Interviewer: What is the target?

Designer: GrpE from Balneolaceae, a nucleotide exchange factor for the chaperone DnaK. The site is a largely helical surface, with hydrophobic side chains bordered by charged ones.

Interviewer: The target sequence, possibly just one domain, is: MSKNEDKQVVDEREETLQETDDTELLKEQQELINEKMQQIEELKDEIQTVKETQLRKAAEMENMRKRLERERKLTFENAKRNAVEAFLPVNDDLRRTLKAMEEAEAEPVYLDGIQMVANKFDDVLQRYGVERIDEDGVPFDVDLHDAMLRQKSEDDSVESGTVLQVLENGYRIGDKTIRHAKVIVSE

The starting design, a 66-residue minibinder with two helices, is: SEDFEDLTEDEREELEEEEFEEFLEFMRENFSEALERLKIYEKRTGGDDPELAAVIKSMEKMLKLL

This is the structural model for those sequences.
Amino acid sequence: MSKNEDKQVVDEREETLQETDDTELLKEQQELINEKMQQIEELKDEIQTVKETQLRKAAEMENMRKRLERERKLTFENAKRNAVEAFLPVNDDLRRTLKAMEEAEAEPVYLDGIQMVANKFDDVLQRYGVERIDEDGVPFDVDLHDAMLRQKSEDDSVESGTVLQVLENGYRIGDKTIRHAKVIVSE
Amino acid sequence: SEDFEDLTEDEREELEEEEFEEFLEFMRENFSEALERLKIYEKRTGGDDPELAAVIKSMEKMLKLL
Repeated sequence: MSKNEDKQVVDEREETLQETDDTELLKEQQELINEKMQQIEELKDEIQTVKETQLRKAAEMENMRKRLERERKLTFENAKRNAVEAFLPVNDDLRRTLKAMEEAEAEPVYLDGIQMVANKFDDVLQRYGVERIDEDGVPFDVDLHDAMLRQKSEDDSVESGTVLQVLENGYRIGDKTIRHAKVIVSE
Repeated sequence: SEDFEDLTEDEREELEEEEFEEFLEFMRENFSEALERLKIYEKRTGGDDPELAAVIKSMEKMLKLL
């Protein structure tokens, strides 16, 4: 009886000491797991922050690109408008001269050559999106027309505020008027 | 155009500046041709038209500014 008890006590002590050592190792492993899990969560948060920053930066870059493209196009359209404005008085002089040459019965060799250059100017204006404001029978529009004279229409069916005659052509590029057409408007 | 999607911002600006310079040169060439023809006409008609002389001078002045 006592020998079995002594052997059992030794065995229980060895099991207890071995169990205590295994318990301490498991505790250390659990603490390491907890540290690694905390590090993983911190890294996940950092990755999420980087992803959000990258998405925000991409959106900001796209918005800036779109703004710069609009500003560039506007600057180019303004430069074209200014150039057309510089050429229009010269074109007016050229066409006035052509009319005077026709009235003076100038030789066709002079008229035809100058008329061809004037027609090339019209073609260039169309190519670069310049539209003439030269239509009569339309409602007066302060954005397109400058009323030089108001006149009662002989045709009673013509409404008041109608363009009766265009005295001098206007020009526009897109929505911007370069020169208003000078018109006679119905009363 | 999809052709412009691969260009840098500097390359796009350069192309647009070139297009605008081509526009100005094309306009200058057309008015220079008209001016030359008007000068020939002035010589052939005796040069006694002050309105024509004024137009020629105005065109010369404008072409110098461009």

How do we know what an edit does?

Designer: Structures and outcomes alike are computed from modelled interfaces, not measured. Each variant is compared with the parent, the best design so far.

Interviewer: Take E9L. The binder's Glu9 has no steady partner.

Designer: The prediction is essentially unchanged, so the parent stays. Leu9 only grazes the target's Glu69, apparently too little to matter.

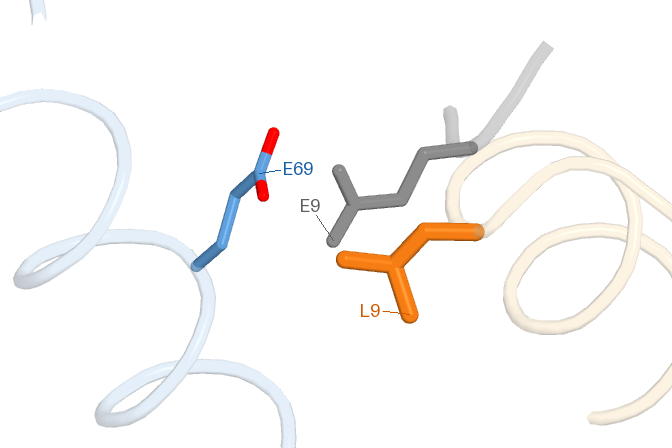
E9L near the target's Glu69, with the old binder laid onto the new pose; old side chains are gray, new ones orange and target residues blue. Here and below, any dashes link polar atoms that lie close in one sampled model; only those that persist from model to model count as bonds in the text.

Interviewer: And N30S? Asn30 brushes the target's Val117, Lys120 and Val124.

Designer: It comes out ahead in the prediction and becomes the parent. Ser30 rests against Val117, and the binder's Phe31 gains the target's Leu94. The smaller side chain may let the helix settle closer.

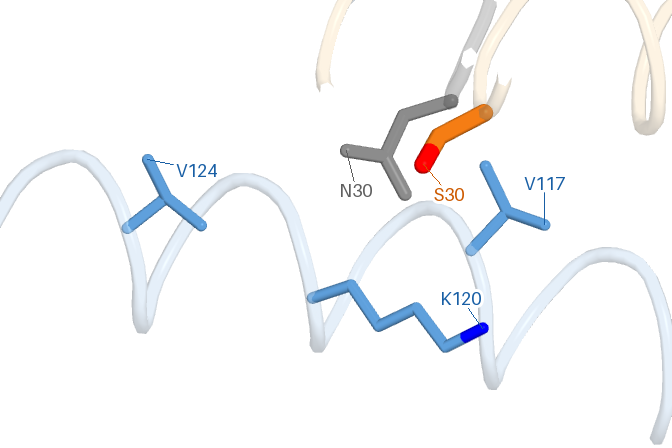
N30S with the target's Val117, Lys120 and Val124.

Interviewer: What about A34T with R37E? Ala34 sits against the target's Leu94 and Val117, Arg37 against its Gly113 and Ile114.

Designer: Predicted binding is weaker, with no reliable pose. Threonine may crowd a snug spot, or glutamate may replace arginine's long stem poorly.

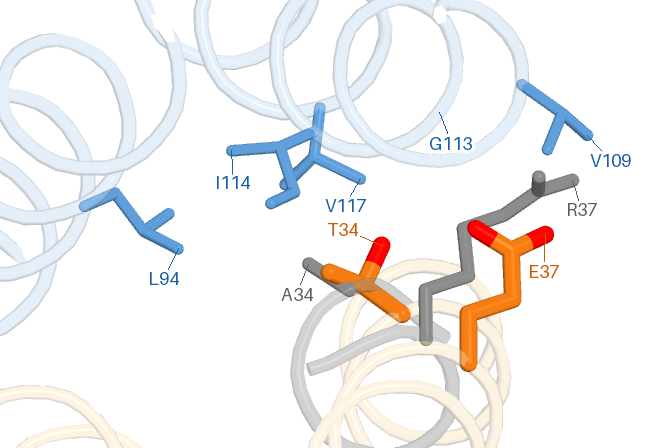
A34T and R37E with the target's Leu94, Gly113, Ile114 and Val117.

Interviewer: E16Y and L38E? Glu16 skims the target's Phe76, while Leu38 contacts its Thr97 and Ile114.

Designer: This variant underperforms in silico, and its placement is uncertain. Burying a charge against Ile114 could be costly, though the tyrosine may contribute.

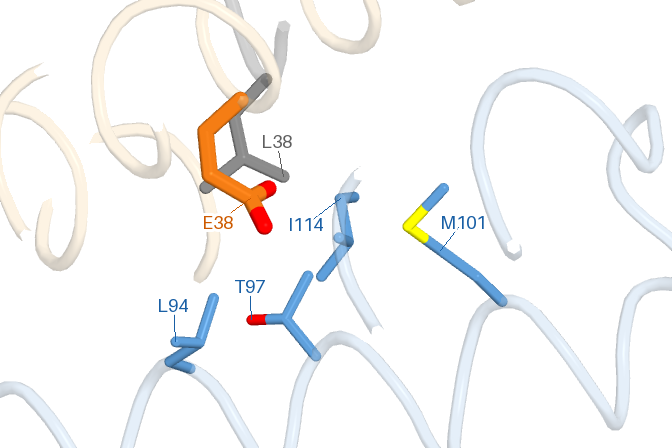
L38E with the target's Leu94, Thr97, Met101 and Ile114.

Interviewer: Consider F31T with E33R. Phe31 nestles among the target's Phe87, Val90, Asn91, Leu94 and Phe121; Glu33 has no stable contact.

Designer: The pair is inferior by the score and yields no trustworthy pose. Threonine probably cannot fill the ring's hydrophobic space, but the edits aren't separated.

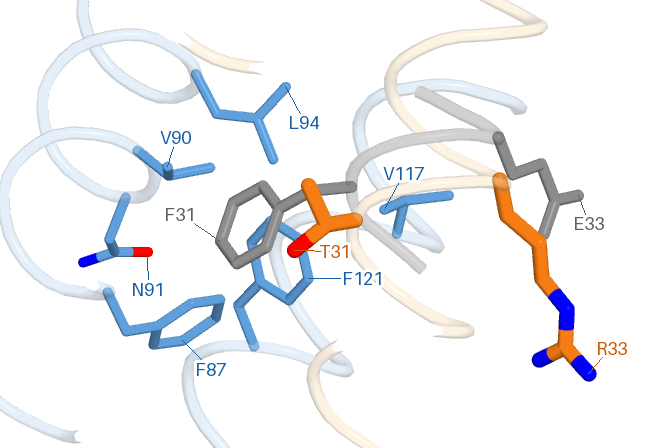
F31T and E33R with the target's Phe87, Val90, Leu94, Val117 and Phe121.

Interviewer: F20H and Y41H? Phe20 lies on the target's Phe76, Ala79, Lys80 and Ala83, and Tyr41 on its Met101, Ala106 and Tyr110.

Designer: The modelled interaction gets much weaker, and no convincing pose emerges. Smaller, more polar histidine may cover either patch poorly.

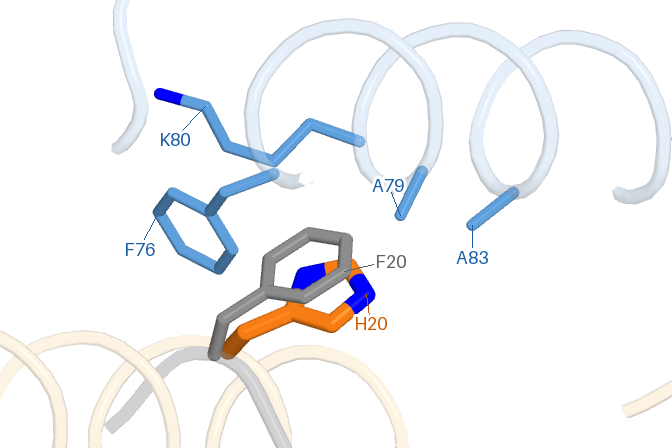
F20H, laid onto the parent's pose, with the target's Phe76, Ala79, Lys80 and Ala83.

Interviewer: How about E14I with V55I? Glu14 just reaches the target's Arg72, and Val55, on the binder's second helix, meets the target's Asp93.

Designer: Predicted binding is stronger, so both are carried forward. Ile14 has no steady partner, while Ile55 keeps Asp93 and adds the target's Thr97. That extra reach is a plausible cause, though contacts also change elsewhere.

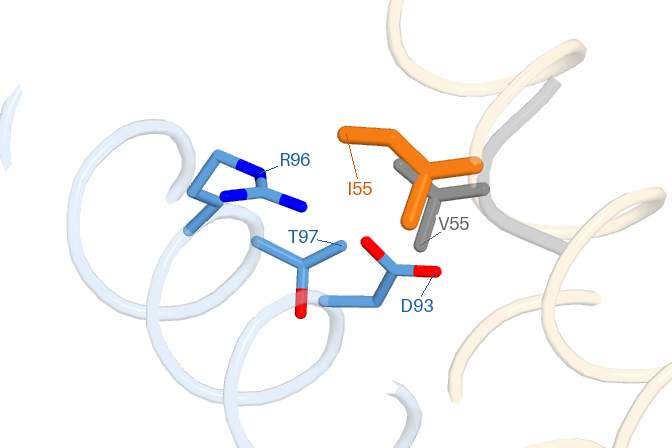
V55I with the target's Asp93, Arg96 and Thr97.

Interviewer: And F20H with Y41L? Phe20 now touches the target's Phe76, Lys80, Ala83 and Tyr128; Tyr41 has the same partners as before.

Designer: It falls far behind in the prediction, without a dependable pose. Both variants containing His20 also replace Tyr41, so either lost ring could be responsible.

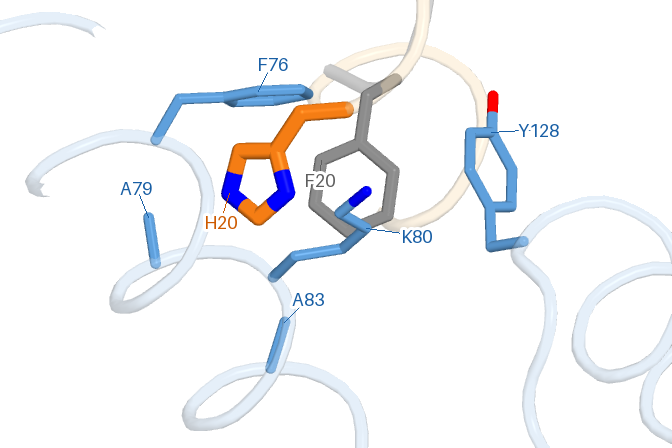
F20H, laid onto the parent's pose, with the target's Phe76, Lys80, Ala83 and Tyr128.

Interviewer: E9M and E19S? Glu9 is near the target's like-charged Glu69, and Glu19 forms a salt bridge with its Arg127.

Designer: By the score, this is greatly inferior. Met9 finds no lasting contact, and Ser19 merely grazes the target's Tyr128. Since leucine at position 9 makes little difference, the lost salt bridge is the likelier cause.

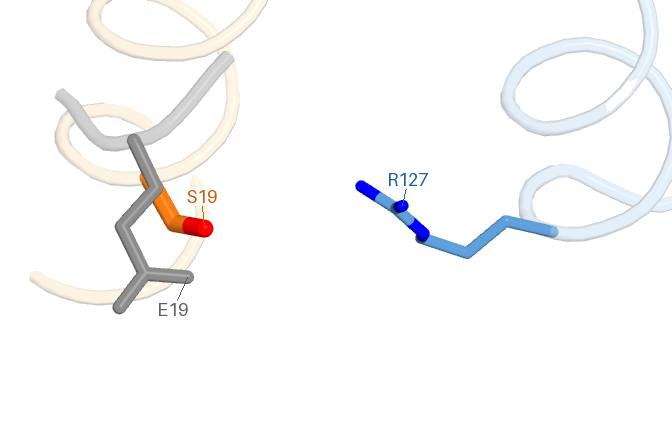
E19S with the target's Arg127.

Interviewer: What of I40Y with M62F? Ile40 lightly touches the target's Tyr110; Met62 lies against its Pro89 and Val90.

Designer: They underperform badly in silico. Yet Tyr40 packs against Tyr110, and Phe62 against the target's Ala86, Phe87 and Val90. The binder's Phe20 does trade the target's Tyr128 for Ala79, but the contacts don't really explain the drop.

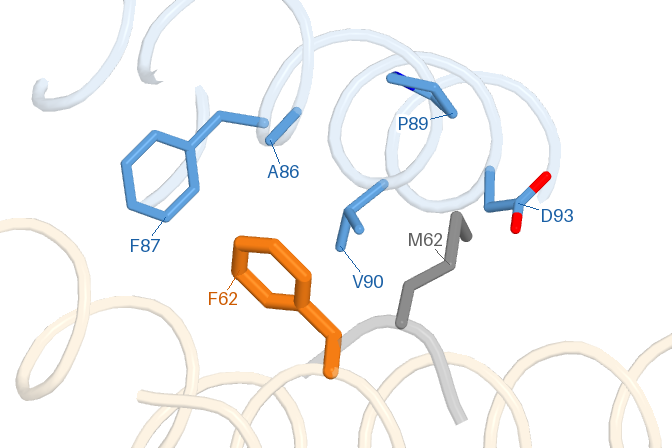
M62F with the target's Ala86, Phe87, Pro89 and Val90.

Interviewer: M27V and M62W? Met27 reaches the target's Phe87, Lys120, Phe121 and Val124, with Met62 as before.

Designer: Predicted binding is far weaker. Val27 loses Lys120, Trp62 keeps methionine's partners, and the binder's Leu24, Ser30 and Leu52 each lose a contact. Valine may be too short, or tryptophan bulky enough to hold the surfaces apart.

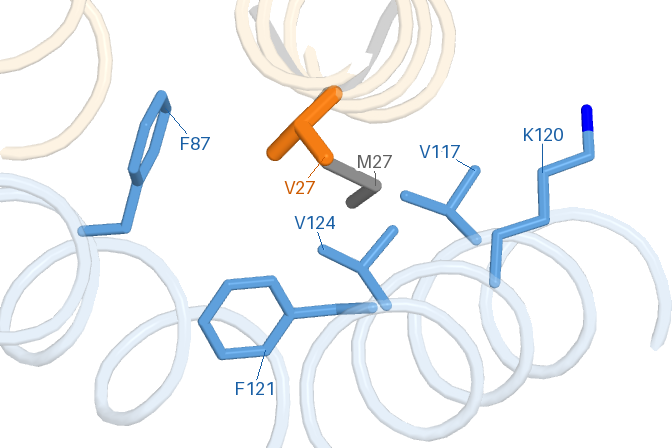
M27V with the target's Phe87, Lys120, Phe121 and Val124.

Interviewer: Then Y41F with L66F? Tyr41 still contacts the target's Met101, Ala106 and Tyr110, and the terminal Leu66 meets its Ala86 and Phe87.

Designer: The modelled interaction weakens sharply, leaving the pose in doubt. Phenylalanine keeps the ring at 41, so the missing hydroxyl might matter, or the added bulk at 66.

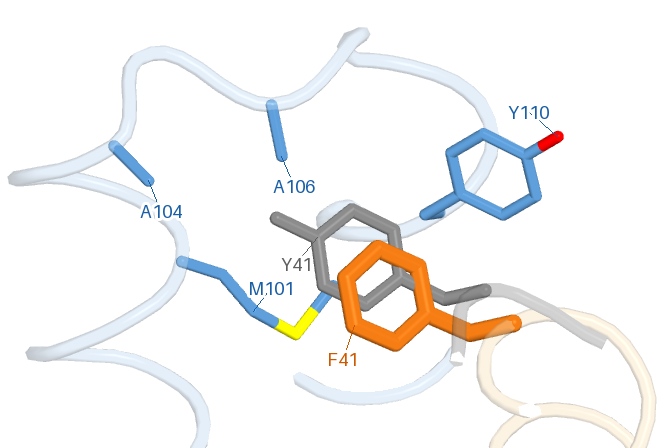
Y41F with the target's Met101, Ala106 and Tyr110.

Interviewer: F23L and F26E? Phe23 leans on the target's Arg127 and Tyr128, Phe26 on its Lys120.

Designer: This variant outperforms the parent in silico and replaces it. Leu23 contacts the target's Val124 and Tyr128. Glu26 only brushes Lys120, which gains a hydrogen bond from the binder's Ser30. Leucine may fit more easily, and an acid may suit this basic edge.

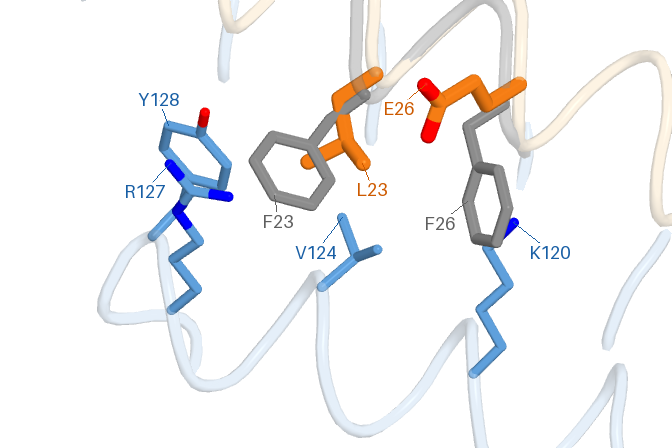
F23L and F26E with the target's Lys120, Val124, Arg127 and Tyr128.

Interviewer: What about E16R with D49M? Glu16 skims the target's Phe76, and Asp49, in the binder's loop, has no regular partner.

Designer: It comes out far behind in the prediction, with no reliable pose. Aspartate often stabilizes turns, so the loop might suffer, but this pair alone cannot show that.

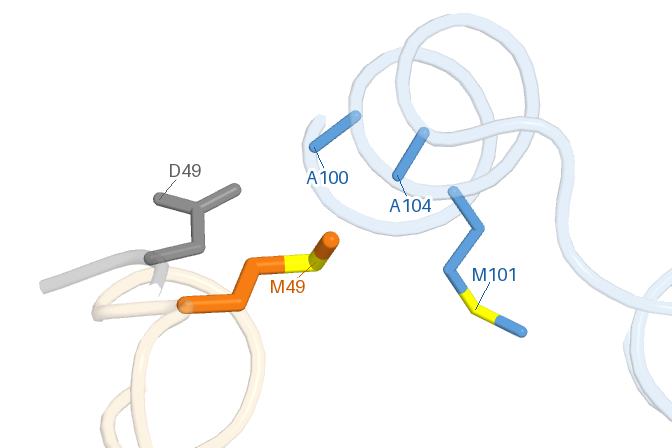
D49M with the target's Ala100, Met101 and Ala104.

Interviewer: E9L with R44K? Glu9 has no steady contact here, and Arg44 rests on the target's Tyr110.

Designer: The variant is far inferior by the score. Leu9 meets the target's Glu69 and Lys44 keeps Tyr110, but the binder's Glu17 loses its salt bridge to the target's Arg72. As E9L alone is neutral in an earlier parent, suspicion falls on lysine, which lacks arginine's flat group for lying against a ring.

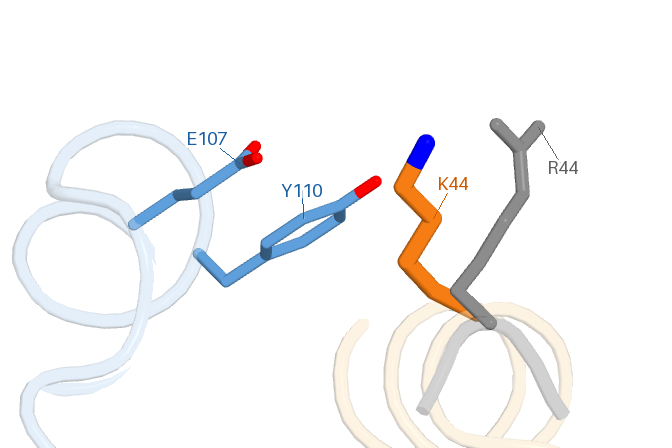
R44K with the target's Glu107 and Tyr110.

Interviewer: And A54H alone? Ala54, on the second helix, makes no consistent target contact.

Designer: Predicted binding is much weaker. His54 makes none either, yet the binder's Leu24 loses the target's Ala83 and Phe87. The effect seems indirect, perhaps through how the binder's helices fit together.

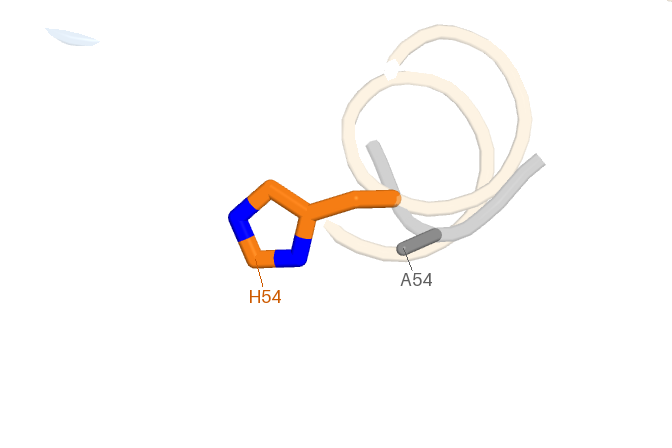
A54H, with the old binder laid onto the new pose and no target residue close enough to draw.

Interviewer: L23F and R44E? Leu23 touches the target's Val124 and Tyr128, and Arg44 its Tyr110.

Designer: Together they underperform heavily in silico. Phe23 contacts the target's Lys80, Val84 and Tyr128, and Glu44 packs against Tyr110 and hydrogen-bonds to it. Again the binder's Glu17 loses the target's Arg72. Either edit could be responsible, though the result fits a preference for arginine at 44.

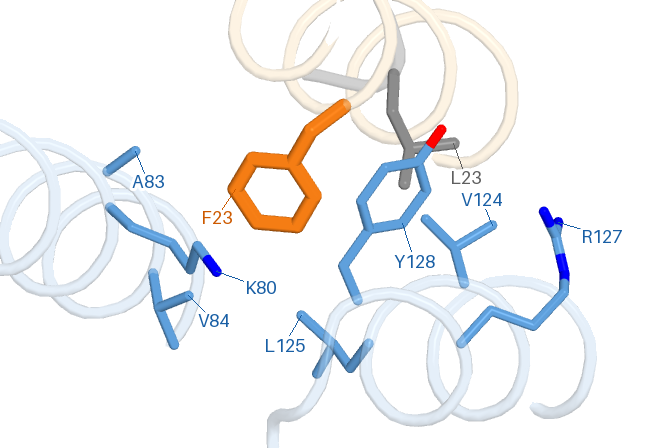
L23F with the target's Lys80, Val84, Val124 and Tyr128.

Interviewer: What about E16R with S30V? Glu16 still skims the target's Phe76; Ser30 touches its Val117 and hydrogen-bonds to its Lys120.

Designer: The modelled interaction gets stronger, and both edits are kept. The pose shifts, with Arg16 against Phe76 and Val30 against Lys120 and the target's Phe121. The binder's Glu19 gains a salt bridge to the target's Lys80, while the bridge from the binder's Glu17 disappears, so that one seems dispensable. Added packing may explain the gain. Arg16 is evidently tolerated here, which casts more suspicion on D49M earlier.

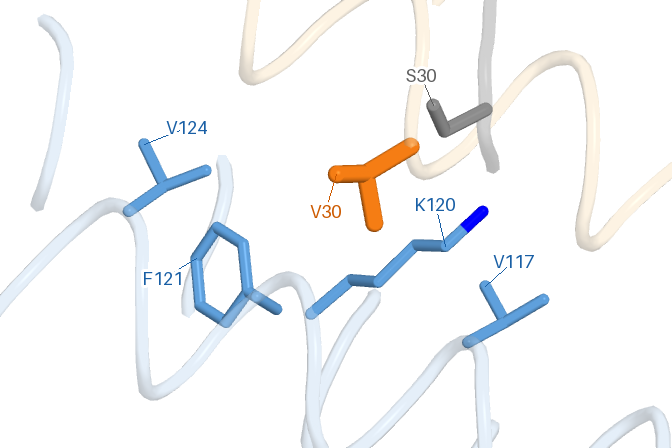
S30V with the target's Val117, Lys120, Phe121 and Val124.

Interviewer: Which design is best overall?

Designer: That one, carrying E14I, E16R, F23L, F26E, S30V and V55I. It is far ahead of the start in the prediction, with a confidently modelled interface.

Its sequence is: SEDFEDLTEDEREILREEEFEELLEEMREVFSEALERLKIYEKRTGGDDPELAAIIKSMEKMLKLL

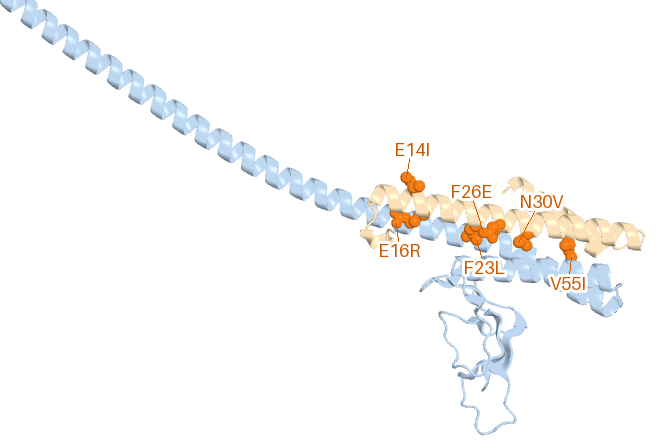
The final complex, with the target pale blue, the binder pale orange and side chains that differ from the start as orange spheres.

Interviewer: So what does this target want from a binder?

Designer: The predictions favor a hydrophobic stripe along the binder's first helix. Phe20 covers the target's Phe76, Met27 and Phe31 meet its Phe87 and Phe121, Ala34 and Leu38 meet its Leu94 and Ile114, and Tyr41 and Arg44 engage its Tyr110. The second helix adds aliphatic support through Ile55, Met59 and Met62.

They also favor modest side chains at binder positions 23 and 30, such as leucine and valine, and acids at 19, 26 and 33, facing the target's Lys80, Arg127 and Lys120 respectively.

Avoid shrinking the stripe or adding polar groups within it, replacing Tyr41 or Arg44, and putting a ring at 62. Most of these lessons come from paired edits and remain inferences. The clearest single warning is histidine at 54, which weakens predicted binding without any steady contact with the target.